A cysteine lodged in a strand, among serines and a threonine, is the most distinctive residue at this site on the LpdD-like chaperone-like domain-containing protein of Desulfobaculum bizertense. Nearby helices and loops mix aliphatic side chains with charged ones. The binder is a 63-residue minibinder.

Target sequence: MGNESHFCFFSQKEEFSRGNIDISCFSLGADASVLISGGETPHIGALALASPHPSLANPAEVSSTCSVLALPQHREDQLARSIALRLAAAWNCVVSVACGIHIDAASSEEIQEIQMVVERLVTDAERSR

Starting binder: QVEHFMEDKAAGFTLKLEGDELFKVKNTKDKDFWPSFEKQSVDDIPKEFQEEALKIIKDRKNQ

Modelled complex:
């Protein structure tokens, strides 16, 4: 059935005023790799790698840590971080995130629109597994 | 450059370790595409995270 060493288990796209934002999630054994791209000129602006661990405050819950690499002049590091930490905790596995959403001269309203779209896509991805 | 983050939602914090400086990160779902950073004393976080932060700092110095 799904016997490959990796496969896509969730893929979704949502439109916003300046284009689309796409998420694709791939299984890597017990772990996952996530691609998030969109806007006018998709690229890679940041990478994050997160791992889960039991919460120190409540060992019955899962928390996470991550490391983030960002290209100069790119702001996707905050998005990559947030998604990687969240999904690693939710899925209790190692998660890598490659994130690239580019919009020339985005307004604050357009940035908020991107955030809402990403929130919905990541929420759906979180629930898919 | 590589930034390291530690998050514990049960304890209600997300921390960034940059070099040997620690920052509290506002990690809300609402509207924060760009989180704010507030410098944080290592002495003011839970002891177990103090140990993790110090270990990371030590590992970076050995590179």

All structures and outcomes here are computed predictions of binding, and none is a measurement. Each candidate makes one or more replacements in the incumbent, the best design so far, and is compared with it. The starting binder has no reliably predicted position on the target.

## Candidate 1: strands 3 and 4

With Asn27→Asp + Phe37→Tyr, predicted binding is much stronger. The binder now takes a defined pose, in which Tyr37 lies against the target's Arg81 and hydrogen bonds through its backbone to Gln78. Asp27 makes no lasting contact. This hints that the tyrosine matters more, although the two changes are not separated. The candidate becomes the incumbent.

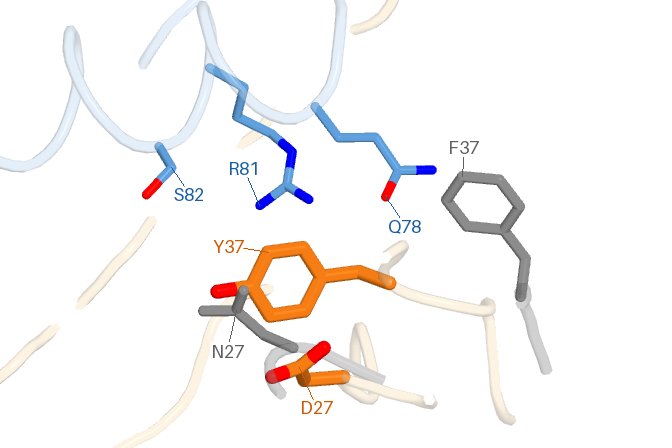
Phe37→Tyr + Asn27→Asp near the target's Gln78, Arg81 and Ser82, with the old binder laid onto the new pose (old side chains gray, new ones orange, target residues blue). Dashes in these pictures mark polar contacts in a single prediction; the text goes by what most predictions agree on, which may be fewer bonds.

## Candidate 2: strands 1 and 3

Glu7→Ile + Val25→Phe underperforms by a wide margin in silico. In the incumbent, Glu7 pairs backbone to backbone with the target's Ser64 and rests on Leu85, while Val25 only grazes Arg81. The candidate has no dependable pose, so its contacts cannot show which replacement is responsible.

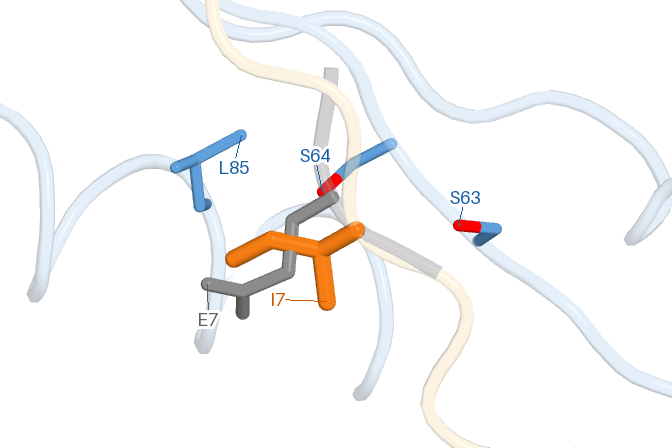
Glu7→Ile beside the target's Ser63, Ser64 and Leu85.

## Candidate 3: the middle of strand 1

Phe5→Ala is strongly disfavored by the calculation. Phe5 pairs its backbone with the target's Cys66 and sets its ring against Val68 and Arg81. Alanine could offer the same backbone bond, yet the model can no longer place the binder with confidence. The ring's packing probably holds the paired strands together.

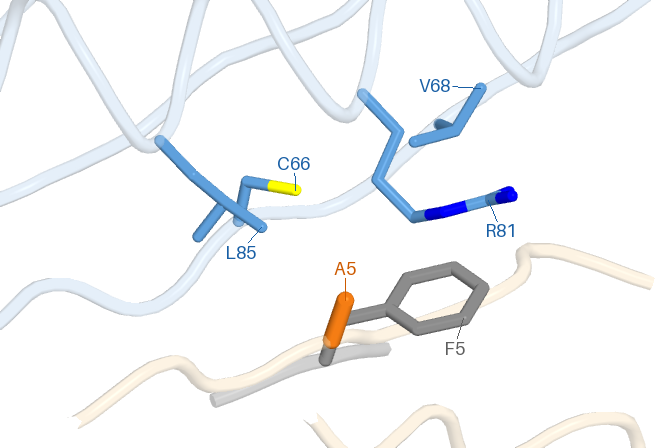
Phe5→Ala among the target's Cys66, Val68, Arg81 and Leu85.

## Candidate 4: the N terminus and strand 1

The modelled interaction gets much weaker with Gln1→Asn + Met6→Leu. Position 1 skims the target in either form. Met6 reaches the target's His53 and Thr65, whereas the shorter, branched leucine keeps only Thr65. Binder residues 9 and 33 gain backbone hydrogen bonds, but Trp34, Phe49 and Ile56 each lose packing, suggesting a shift across the interface.

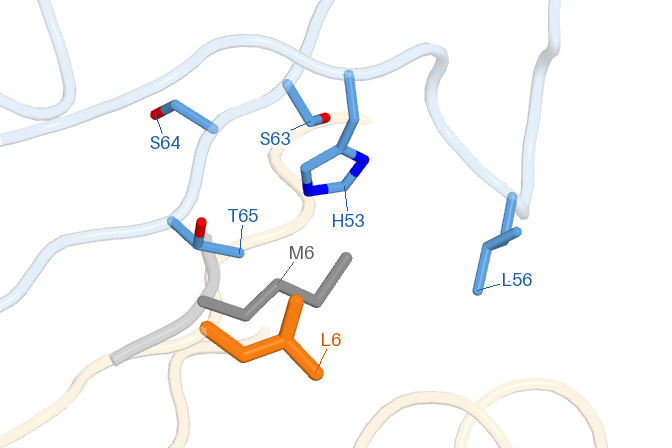
Met6→Leu near the target's His53, Leu56, Ser63, Ser64 and Thr65.

## Candidate 5: the N terminus and the helix

Val2→Tyr + Ile56→Tyr is expected to be a far weaker binder. Tyr2 retains valine's packing on the target's Ser67 and Leu69 and adds a hydrogen bond to Ser67. Tyr56, however, gives up isoleucine's contacts with His53 and Thr65, and the binder's Met6 also leaves His53. New hydrogen bonds near the N terminus apparently do not compensate for the lost packing.

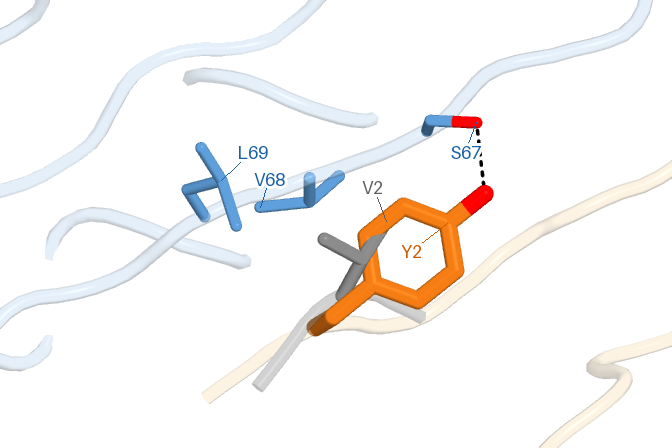
Val2→Tyr beside the target's Ser67, Val68 and Leu69.

## Candidate 6: position 7

Predicted binding is much weaker for Glu7→Trp. The backbone bond to the target's Ser64 survives, and the indole extends beyond Leu85 to Arg86 and Ala89. Meanwhile the binder's Met6 loses His53, Asp8 loses Ser63 and Trp34 loses Ile114. More contact at this position seems to come at the expense of the fit around it.

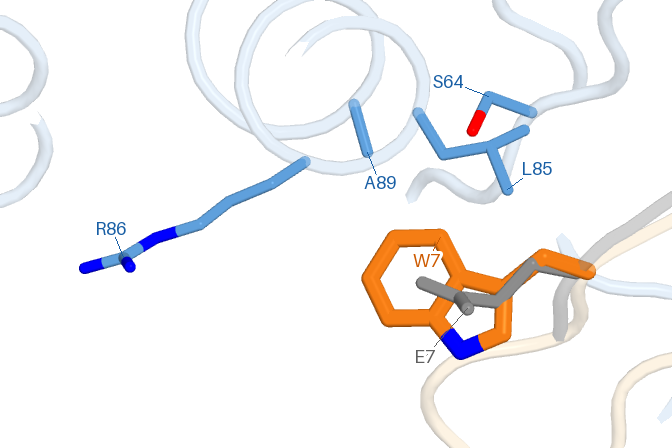
Glu7→Trp with the target's Ser64, Leu85, Arg86 and Ala89.

## Candidate 7: strands 1 and 4

The calculation heavily disfavors Glu7→Tyr + Ser36→Arg. Tyr7 keeps the pairing with the target's Ser64 and the packing on Leu85, and adds Ala89. Arg36 lacks the backbone hydrogen bond that serine makes to Gln78. As with tryptophan at position 7, the binder's Met6 slips off His53, and here Ile56 does too. Either replacement could contribute.

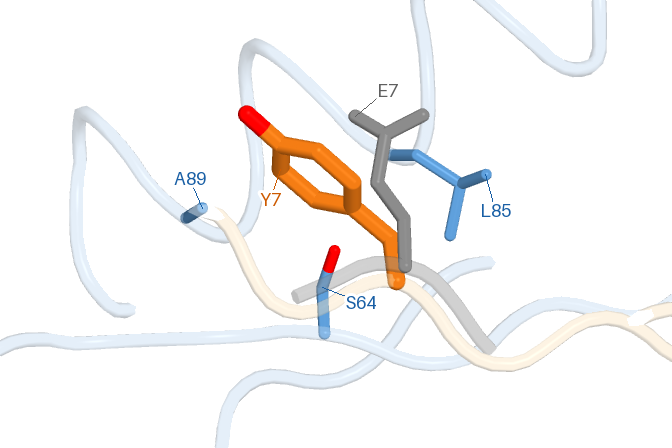
Glu7→Tyr near the target's Ser64, Leu85 and Ala89.

## Candidate 8: the end of the helix

Arg60→Met outperforms the incumbent by a wide margin in silico. Arginine hydrogen bonds to the target's Ser51, Ser67 and the backbone of Leu49. Methionine forgoes those bonds and keeps the packing on Thr65 and Cys66. A plausible reading is that it covers this patch without the cost of stripping water from a charge. Elsewhere, the binder's Phe13 meets Leu56 and Asp32 forms a salt bridge with Arg75. Met60 is carried forward.

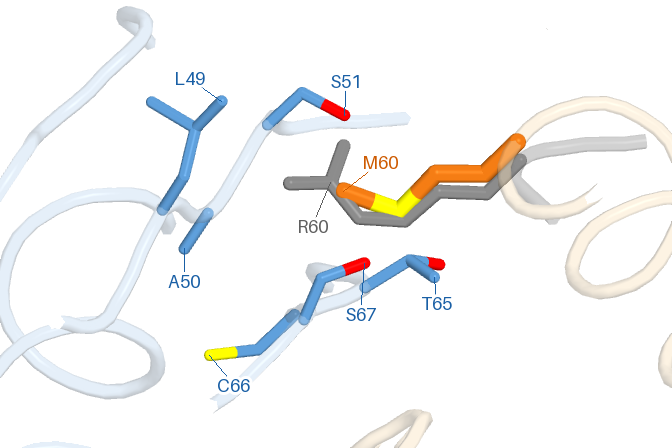
Arg60→Met with the target's Leu49, Ala50, Ser51, Thr65, Cys66 and Ser67.

## Candidate 9: strand 1 and the following loop

With Asp8→Tyr + Ala10→Trp, the modelled interaction gets far weaker, and no credible pose remains. Asp8 hydrogen bonds to the target's Ser55 and the backbone of Leu56, while Ala10 sits against Glu61. Large rings may crowd this loop, and tyrosine is unlikely to reproduce the short carboxylate's bonds.

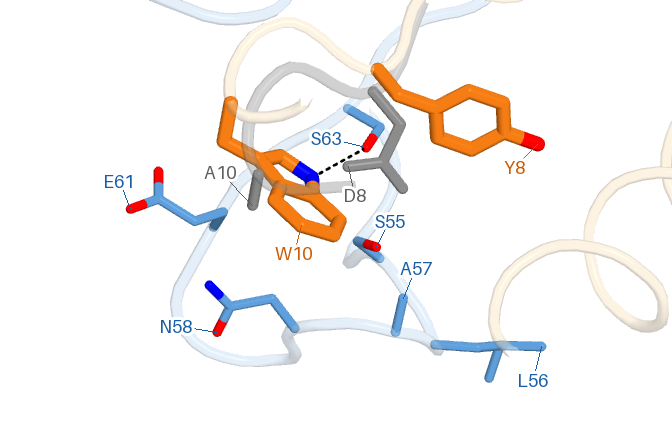
Asp8→Tyr + Ala10→Trp by the target's Ser55, Leu56, Ala57, Asn58, Glu61 and Ser63.

## Candidate 10: positions 11 and 60

Ala11→Gly + Met60→Ala is expected to bind much more weakly. Position 11 has only glancing contacts before and after. Ala60 no longer reaches the target's Thr65 and Cys66, and the binder's Phe13 loses Leu56. The missing methionine packing is the likelier cause, though glycine may also loosen its loop.

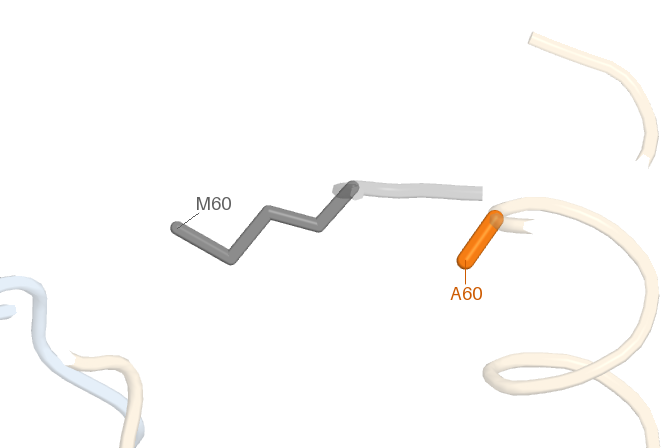
Met60→Ala, with the old binder laid onto the new pose and no target residue close enough to draw.

## Candidate 11: the middle of the helix

Glu52→Phe + Ala53→Met underperforms in silico. Phe52 keeps glutamate's contact with the target's Leu56 and adds His53, while Met53 loses even alanine's light touch on Leu56. The binder's Met6 and Phe13 both come off that leucine, so the added bulk may displace existing packing.

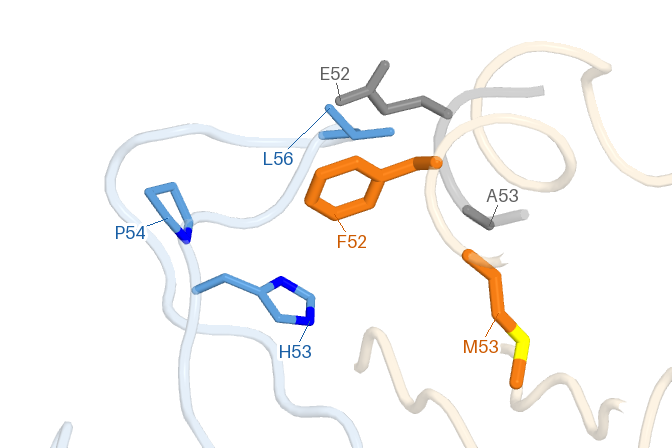
Glu52→Phe + Ala53→Met near the target's His53, Pro54 and Leu56.

## Candidate 12: the first residue

Gln1→Asn leaves predicted binding essentially unchanged. Both amides merely brush the target's Val68 and Leu69, and the binder's Phe13 loses Leu56 without evident cost. This points to Met6→Leu as the harmful part of candidate 4, although the incumbent has since changed. Gln1 stays.

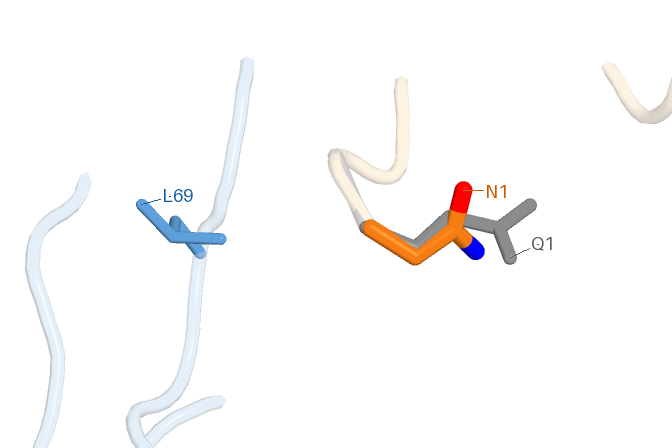
Gln1→Asn beside the target's Leu69.

## Candidate 13: position 27

The calculation is indifferent to Asp27→Asn. In the present incumbent, Asp27 forms a salt bridge with the target's Arg81, and asparagine substitutes a hydrogen bond. The charge therefore appears dispensable, which supports Tyr37 as the main source of the gain in candidate 1. Asp27 is retained.

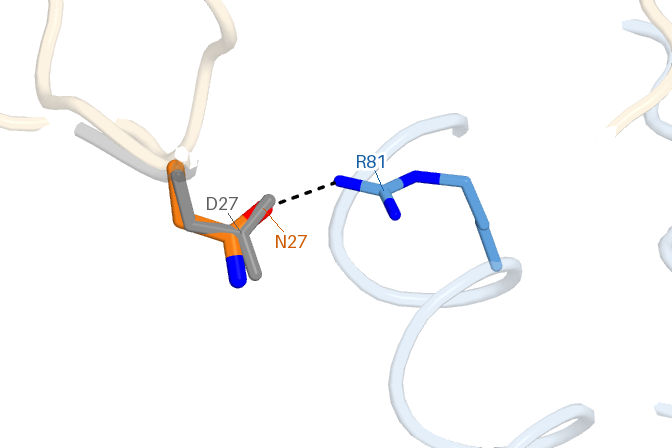
Asp27→Asn next to the target's Arg81.

## Candidate 14: position 5

Phe5→Lys makes the modelled interaction much weaker. As with alanine, the binder loses its defined pose. Lysine has length but no flat ring to lay against the target's Val68 and Arg81, and its charge may also repel the arginine. Both results suggest a need for broad nonpolar packing here.

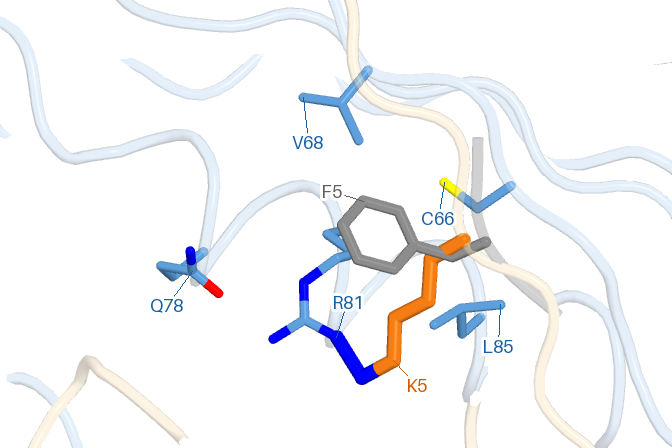
Phe5→Lys among the target's Cys66, Val68, Gln78, Arg81 and Leu85.

## Candidate 15: strands 1 and 4

His4→Tyr + Phe33→Gly is favored by the calculation. Tyr4 packs against the target's Ser67, where histidine makes a hydrogen bond. Gly33 gives up the ring's contact with Ser108 and lies lightly against Ile111 and Gln115. The binder's Val2 regains Leu69 and Phe5 adds packing on Cys66, suggesting a snugger strand pairing. Neither replacement can be credited alone, and both enter the incumbent.

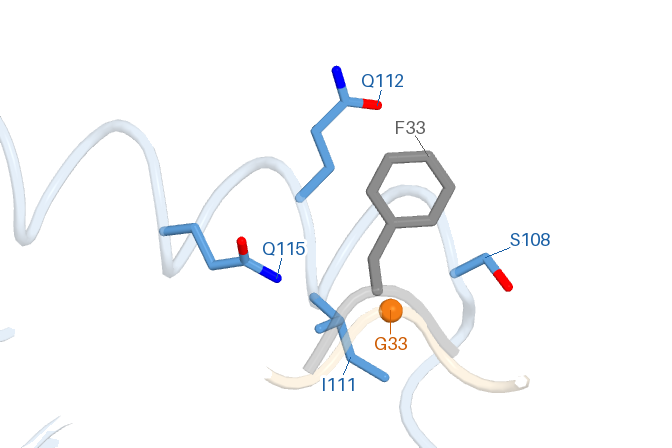
Phe33→Gly near the target's Ser108, Ile111, Gln112 and Gln115.

## Candidate 16: positions 7 and 11

Predicted binding is weaker with Glu7→Asp + Ala11→Val. Asp7 preserves the contacts with the target's Ser64 and Leu85, and Val11 remains marginal, so the local contacts explain little. The losses fall on other binder residues: Asp8 leaves Ser63, Ala10 leaves Glu61 and Phe13 leaves Leu56.

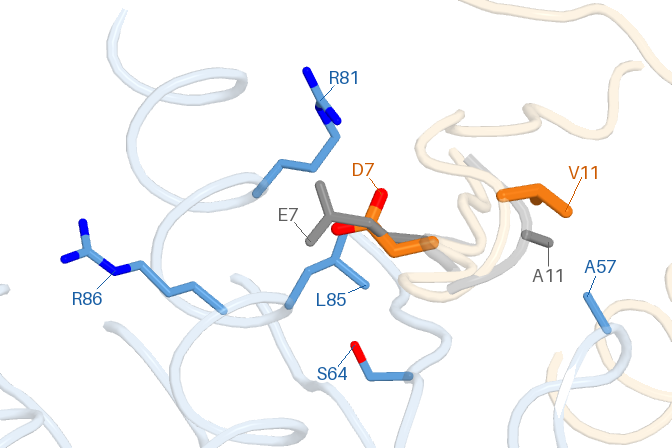
Glu7→Asp + Ala11→Val with the target's Ala57, Ser64, Arg81, Leu85 and Arg86.

## Candidate 17: positions 6 and 34

Met6→Phe + Trp34→Asp is expected to be a weaker binder. Phe6 touches the target's His53 and Leu56 but misses Thr65, which methionine also reaches. Asp34 gains a salt bridge with Arg75 while surrendering tryptophan's packing on Ile101 and Ile111. The ion pair apparently does not repay the nonpolar contact lost at the two positions.

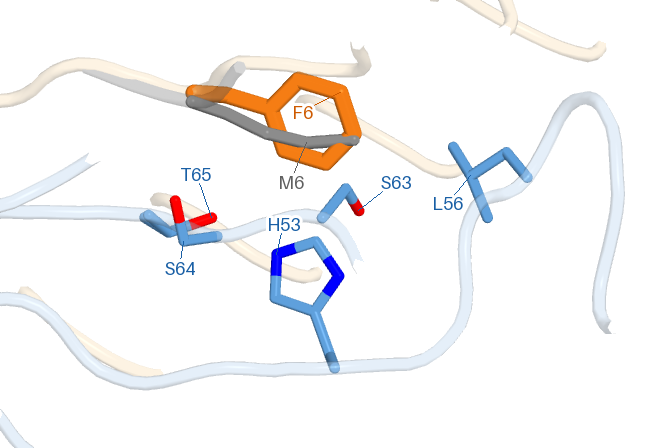
Met6→Phe near the target's His53, Leu56, Ser63, Ser64 and Thr65.

## The final design

Candidate 15 is the best overall, with a confidently modelled interface and much stronger predicted binding than the start. It carries His4→Tyr + Asn27→Asp + Phe33→Gly + Phe37→Tyr + Arg60→Met.

Final sequence: QVEYFMEDKAAGFTLKLEGDELFKVKDTKDKDGWPSYEKQSVDDIPKEFQEEALKIIKDMKNQ

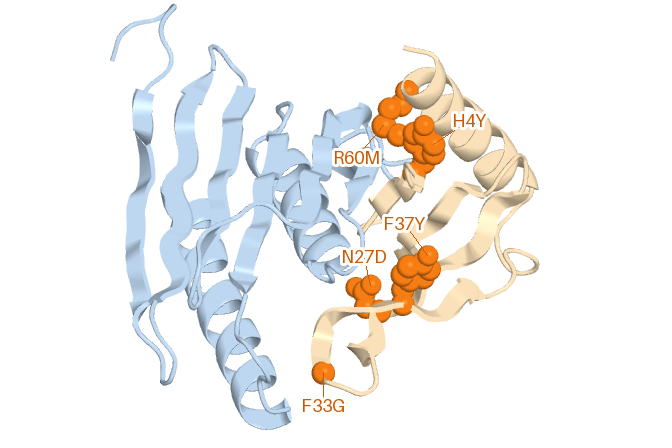
The final complex, with the target pale blue, the binder pale orange and the side chains that differ from the start as orange spheres.

## What the target asks of a binder

The predictions favor a strand that pairs with the target's own, with the backbones of binder residues 3, 5 and 7 bonded to Val68, Cys66 and Ser64. Position 5 calls for an aromatic ring against Val68 and Arg81. Position 6 seems best served by flexible methionine, which spans His53, Leu56 and Thr65. Glutamate at 7 fares better than every alternative tried, though only tryptophan is tested alone. Small residues appear to suit the target's loop, with Asp8 supplying hydrogen bonds.

On one flank, the calculations favor an uncharged side chain at binder position 60 long enough to cover Thr65 and Cys66, alongside Ile56 on His53. On the other, they favor designs with Trp34 against Arg75, Ile101 and Ile111, and Tyr37 by Gln78. Tyr4 and Gly33 are supported as a pair, while positions 1 and 27 tolerate conservative changes.

The modelled results argue against removing the ring at 5, adding bulk at 7, 8, 10, 52 or 53, and trading established nonpolar packing for a new hydrogen bond or salt bridge.